# Fitting a nanobody to a bacterial AMP-binding enzyme domain

A phenylalanine sat in a short helix of the target, offering its aromatic ring to a binder amid small nonpolar residues and scattered charges. The target was a bacterial AMP-binding enzyme C-terminal domain-containing protein, and the binder was a nanobody. All structures and outcomes here were computed, so they are plausible predictions that no experiment has checked.

Target: MKRNCMITSEEWLEHPGSVGRSVPPFTAKILDEAGQPVPANTEGQLYFEDATGRGVVYHNDPEKSAAAHIAPGVFTLGEIAYMDEDGYVYITDRFSDMIVSGGVNIYPAEAEQVLIDHPDILDVACIGIPHPEMGEELKAMVILKDNREDAEAAAIIAFCRSKLSHYKCPRTVDFVDDLGRNTMGKINKRKLRAPFWEGHTD

Starting nanobody: EVQLQASGGGLVQAGGSLRLSCAASRSLNSFLLMGWYRQAPGKQRELVASISIFGITYYPDSVKGRFAISRDNAENTVYLQMNSLKPEDTAVYYCNTYRGIDSIFWGQGTQVTVSS

Folding the sequences together gives this model.
Amino acid sequence: MKRNCMITSEEWLEHPGSVGRSVPPFTAKILDEAGQPVPANTEGQLYFEDATGRGVVYHNDPEKSAAAHIAPGVFTLGEIAYMDEDGYVYITDRFSDMIVSGGVNIYPAEAEQVLIDHPDILDVACIGIPHPEMGEELKAMVILKDNREDAEAAAIIAFCRSKLSHYKCPRTVDFVDDLGRNTMGKINKRKLRAPFWEGHTD
Amino acid sequence: EVQLQASGGGLVQAGGSLRLSCAASRSLNSFLLMGWYRQAPGKQRELVASISIFGITYYPDSVKGRFAISRDNAENTVYLQMNSLKPEDTAVYYCNTYRGIDSIFWGQGTQVTVSS
């Protein structure tokens, strides 16, 4: 896969977690659900526009290459991101991990960013699980800090609701020992949610 | 993860019209892109129409002006209206959905045959 953003080692020290800034001929754009640009530090769908019109090309996979483009040279890899005031891009979610509850899209990172500030939480991942009427509901998978075994799901949910609209907050919390983060800090949320979806359409 | 049911194929005379349907098992708002592809005997599968989550459509020159992709969010269904059909349009037609590079789903094909 060709790189659309670049970051130096020195820049990364100053912008930890960023994938960098877009490099010509690519321009990164963060778009809302209506396809309009979002303000700096606001999450949205990450698109790239390639001024040459070539876009992304996967070797020996023309179907995959075509599937990624909304127009010649304009493509998405299915990433949710925000861009800071200096143009550095931070990938926060995959579009395929978005939670659709009652027809409303919920980005897991919104709740995760709130929940990680909870004093009892070491790590968290939010996933969509089946709901018979809403399609999906948000579940938080939480690793507690040491000596916090008395933490309660209801208190964690209340903490989230104090900072976010209730529909963006978890309805349930599971306490777990491991989220399966790789050395890059990424979680395979498809694997994490899979046990809840057995016998359902995804 | 996603089931797609394509239908509406058949035999039609040149100059005729046909509408294909692709019913999805999930809300269409859960897909970044939805598309129709075709594969004729001895040829590679090719894109004939796509529609993005924003409603932006794309058509290659071979079908532009003759084919129209649309969606019905209430029915979770994507349509391909094919007009002014030519024998060269004879192929198995497939729909797909795209949620990101690792999340591409394909329906079973539906045969379209255009007789001269």

Numbering runs sequentially along each chain, without an antibody scheme. Residues belong to the nanobody unless assigned to the target. Each variant was compared with the parent sequence, the best design up to that point.

## Variant 1

Ile53→Thr/Phe54→Trp/Ile101→Asp came out far behind in the prediction, with no reliable binding pose. Ile53 had rested on target Phe95, Phe54 on a patch including target Leu31 and Tyr47, and Ile101 against target Tyr58 and Lys64. Two nonpolar contacts turned polar while a ring grew, and any of these could have been responsible.

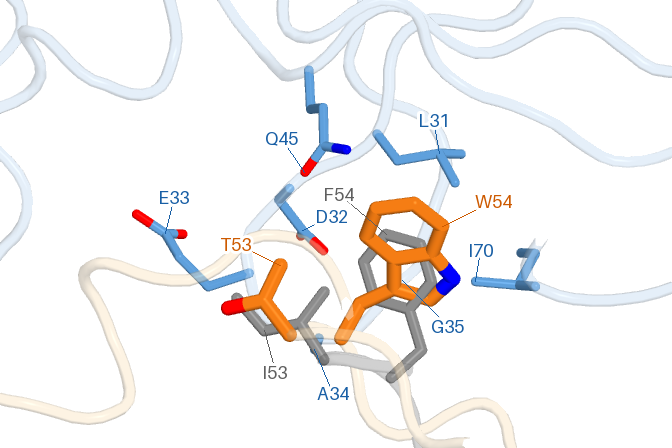
Phe54→Trp and Ile53→Thr near target Leu31, Gln45 and Ile70, with old side chains gray, new ones orange and target residues blue. Each close-up shows one of several predicted models, with close polar atoms joined by dashes; a bond that most other predictions lack is treated as absent in the text.

## Variant 2

Arg26→Ser/Asn96→Phe/Ser103→Asp ranked worse. Position 26 traded a salt bridge with target Glu136 for a hydrogen bond to the backbone of target Asp202. Phe96 settled against target Ala67, and Asp103 hydrogen-bonded to target Ser96. Meanwhile, Leu33 lost contact with target Ala68 and His69, so the losses may have outweighed the gains.

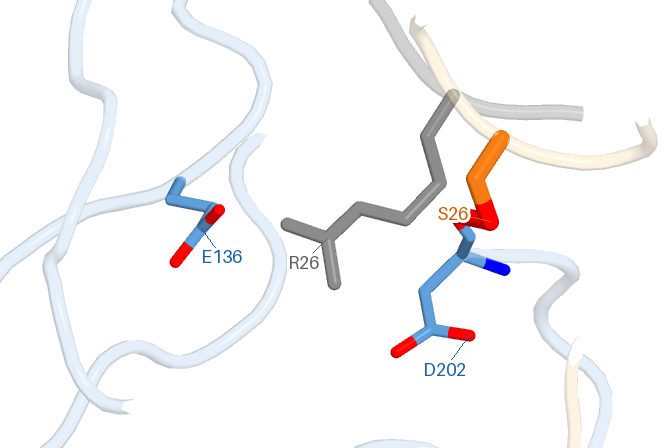
Arg26→Ser beside target Glu136 and Asp202.

## Variant 3

With Ser30→Arg/Leu33→Glu/Tyr98→Phe, predicted binding was much weaker and the placement uncertain. Ser30 had only grazed the target, but Leu33 had covered target Ala68, His69 and Ile70, a surface unlikely to welcome a charge. Phenylalanine also lacks the hydroxyl with which Tyr98 could hydrogen-bond to the backbone of target Thr76.

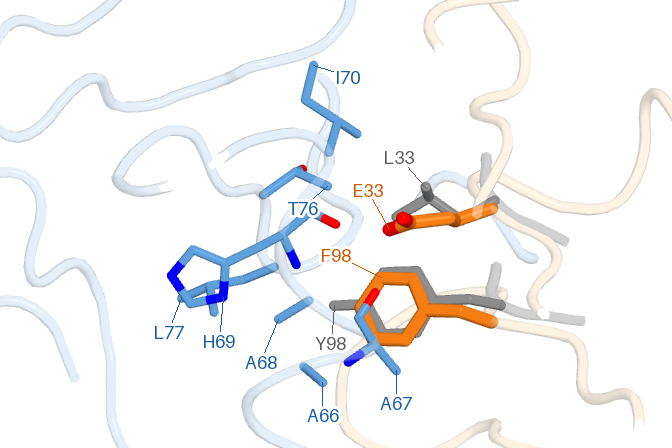
Tyr98→Phe and Leu33→Glu beside target Ala68, Ile70 and Thr76.

## Variant 4

Ser30→Arg/Tyr58→Asn/Ile101→Val came out ahead in the prediction and became the parent sequence. On the target, the long Arg30 reached Val100, hydrogen-bonded to the Met98 backbone and formed a salt bridge with Glu136. Val101 kept the backbone hydrogen bond with target Leu77 and now leaned on that residue instead of target Tyr58 and Lys64. Asn58 gave up close contact with target Pro72. Arginine added the most visible interactions, though its contribution was not isolated.

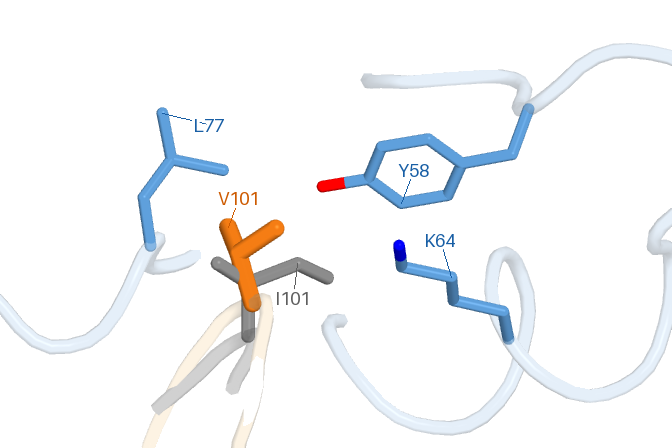
Ile101→Val among target Tyr58, Lys64 and Leu77.

## Variant 5

Ser103→Trp ranked far worse and left no dependable pose. Serine had just brushed target Arg190, and this polar spot probably could not accommodate a bulky indole.

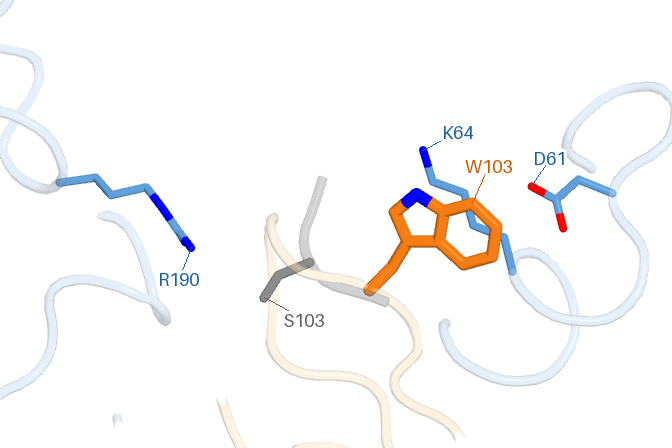
Ser103→Trp near target Asp61, Lys64 and Arg190.

## Variant 6

Arg30→Lys/Phe31→Leu/Phe54→Val was expected to hurt badly, and the model could not place it reliably. Lysine keeps the charge but lacks the broad hydrogen-bonding head that Arg30 had presented to target Met98 and Glu136. Valine was probably too small for the patch under Phe54, while Phe31 had made only slight contact with target Phe95.

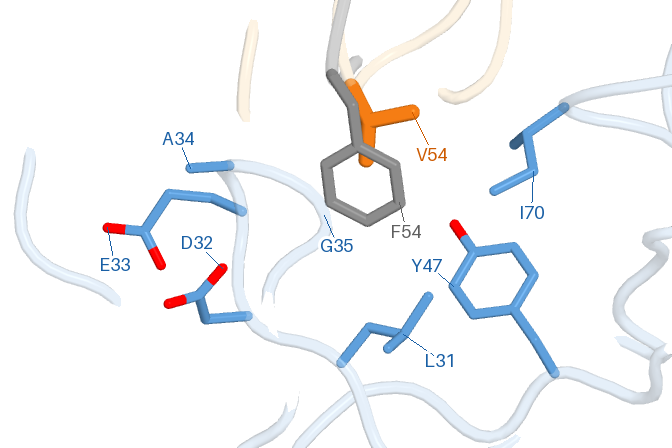
Phe54→Val by target Leu31, Gly35 and Tyr47.

## Variant 7

Predicted binding was far weaker for Arg30→His/Leu32→Val/Gly100→Tyr, which had no settled pose. Histidine is short and usually neutral, a poor substitute in the salt bridge to target Glu136. Valine shortened the side chain touching target Thr76 and Phe95, and tyrosine added bulk where glycine had skimmed target Leu77 and Gly78.

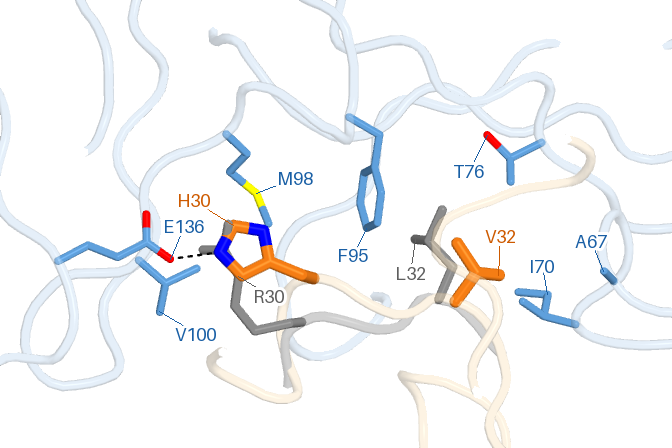
Arg30→His and Leu32→Val near target Thr76, Phe95 and Glu136.

## Variant 8

Met34→Gly/Ile56→Leu/Tyr98→Phe fell far behind in the prediction, without a trustworthy complex. Met34 had no consistent target contact, but glycine there might have loosened the nanobody's core. Ile56 had only grazed target Ile70. The hydrogen bond from Tyr98 to target Thr76 was again a possible casualty.

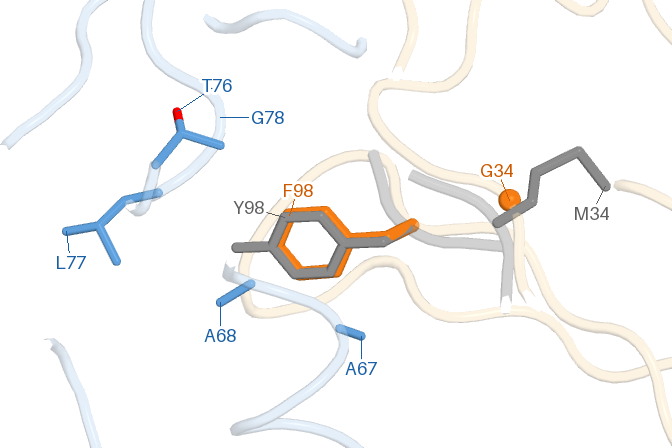
Tyr98→Phe and Met34→Gly, with target Ala67, Ala68 and Thr76.

## Variant 9

Leu33→Pro ranked much worse, with no credible docking arrangement. Leucine had lain across target Ala68, His69 and Ile70. Proline has less reach and constrains the backbone, so it may have spoiled both the contact and the shape of CDR1.

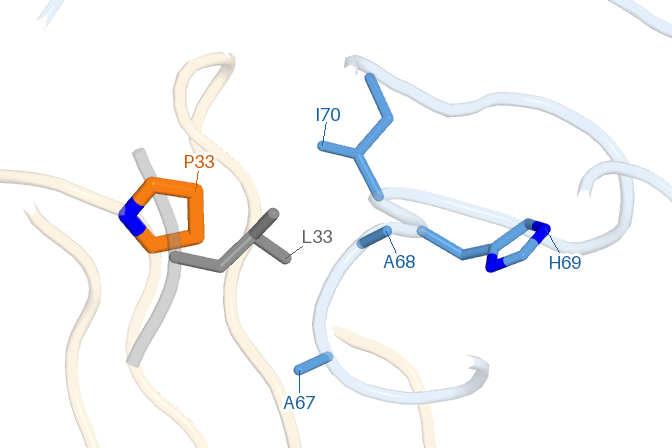
Leu33→Pro, laid onto the parent sequence's pose, beside target Ala68, His69 and Ile70.

## Variant 10

Phe31→Tyr was expected to hurt considerably. Either ring only brushed target Phe95, so the local contacts did not explain the result. Elsewhere, Arg26 lost its salt bridge with target Glu136 and Glu1 its backbone hydrogen bond with target Asp202, perhaps because the loop shifted.

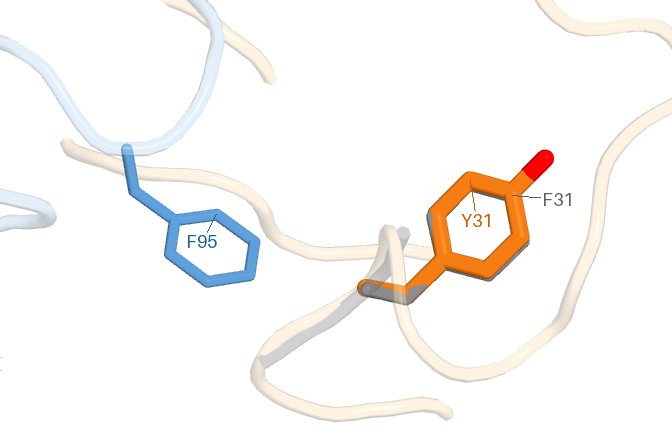
Phe31→Tyr next to target Phe95.

## Variant 11

Arg99→Gly gave stronger predicted binding and was carried forward. Arginine had rested on target Ser96, whereas glycine made only glancing contacts. However, Arg30 gained a hydrogen bond to the backbone of that serine, Ile56 closed on target Ile70, and Asn58 hydrogen-bonded to the same isoleucine's backbone. Removing the long side chain may have let the other loops seat more closely.

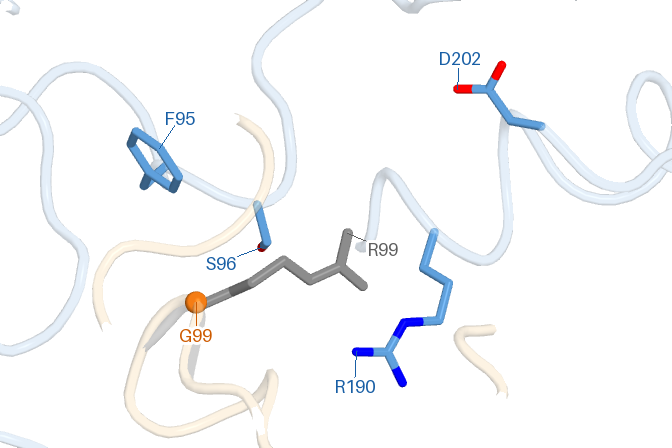
Arg99→Gly near target Phe95, Ser96 and Arg190.

## Variant 12

Leu33→Tyr/Tyr98→Asp/Asp102→Tyr came out well behind in the prediction and could not be positioned reliably. It enlarged the residue on target Ala68 and Ile70, and put a charge where Tyr98 had covered target Ala67, Ala68 and Thr76. It also removed the acid that had paired with target Arg94. The individual costs could not be separated.

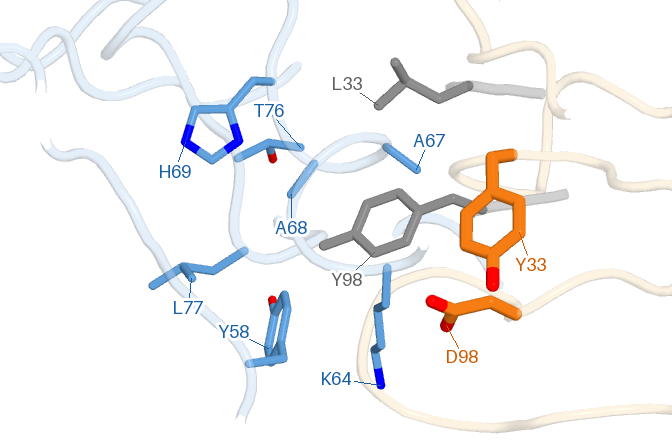
Leu33→Tyr and Tyr98→Asp near target Ala67, Ala68 and Thr76.

## Variant 13

Asn29→Ser/Ile53→Asn/Ser103→Asp ranked better and became the parent sequence. Asn53 exchanged nonpolar contact with target Phe95 for a hydrogen bond to target Gln45. Asp103 nestled against target Ser96 and formed a salt bridge with target Arg190, while position 29 remained peripheral. The new polar pairs plausibly outweighed the contacts that Ile56 and Asn58 lost with target Ile70. Asp103 had also appeared in variant 2 without that salt bridge, so its value may depend on context.

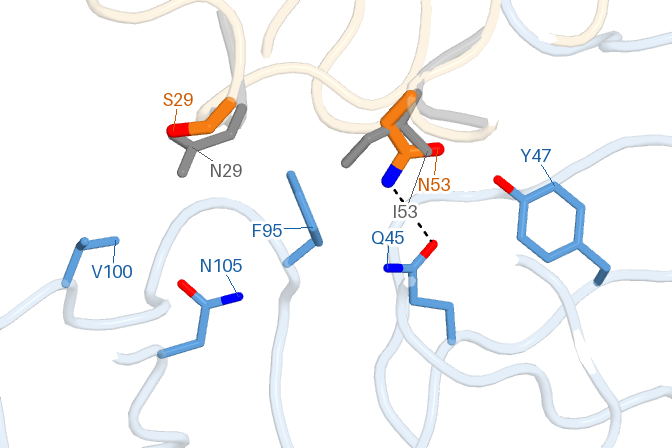
Ile53→Asn and Asn29→Ser near target Gln45, Phe95 and Val100.

## Variant 14

For Leu32→Val/Tyr98→Leu/Gly99→Met, predicted binding was much weaker, and no convincing pose emerged. Positions 32 and 98 had both touched target Thr76, and both shrank, with leucine unable to supply tyrosine's hydrogen bond. Methionine also restored bulk at position 99, where removing it had been favored.

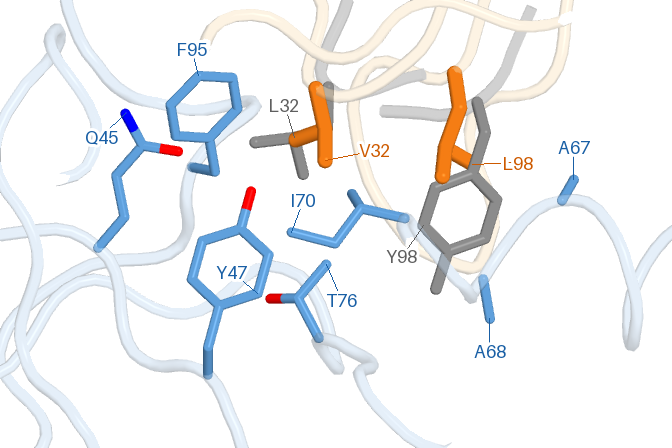
Leu32→Val and Tyr98→Leu around target Ala67, Thr76 and Phe95.

## Variant 15

Tyr98→Ser ranked far worse. Tyrosine had covered target Ala67, Ala68 and Thr76 and hydrogen-bonded to the Thr76 backbone, while serine merely grazed target Ala67. Tyr37 also lost its contacts with target Ala66 and Ala67. A hydroxyl apparently was not enough without the ring to fill the space and position it.

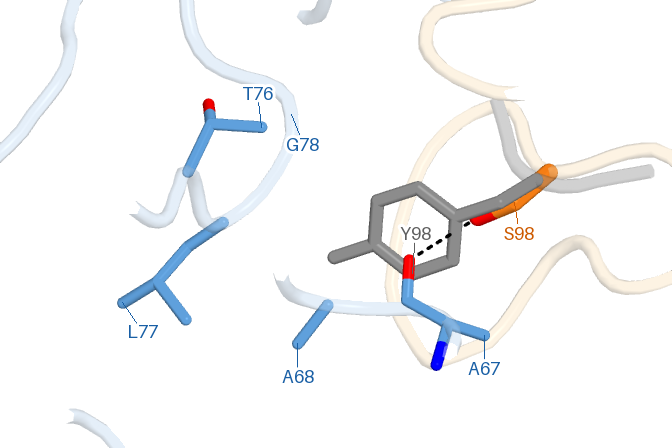
Tyr98→Ser beside target Ala67, Ala68 and Thr76.

## What the predictions favor

Variant 13 was the best overall, combining its own edits with those of variants 4 and 11. It ranked far better than the start and had a confidently modelled interface.

Final nanobody: EVQLQASGGGLVQAGGSLRLSCAASRSLSRFLLMGWYRQAPGKQRELVASISNFGITNYPDSVKGRFAISRDNAENTVYLQMNSLKPEDTAVYYCNTYGGVDDIFWGQGTQVTVSS

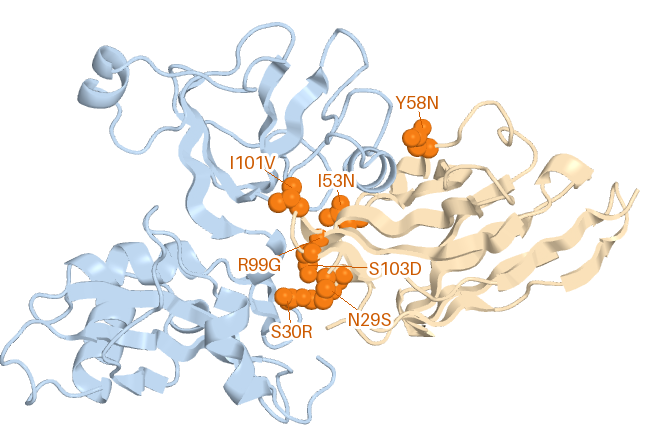
The whole final complex, with the target pale blue, the nanobody pale orange and side chains that differ from the start as orange spheres.

The predictions favored a nonpolar center, with Leu33 on target Ala68 to Ile70 and Tyr98 spanning target Ala67, Ala68 and Thr76. Single edits supported both. Leu32 on target Phe95, Phe54 on the patch around target Tyr47, and Val101 on target Leu77 extended that surface, though they were only changed in combinations.

Around it, the favored design matched polar partners: Arg30 with target Glu136, Asn53 with target Gln45, Asp103 with target Arg190, and framework Arg45 with target Glu63. Glycine was preferred to arginine at position 99. The clearest things to avoid were proline at 33, serine at 98, tryptophan at 103 and tyrosine at 31, with charges at 33 or 98 also suspect.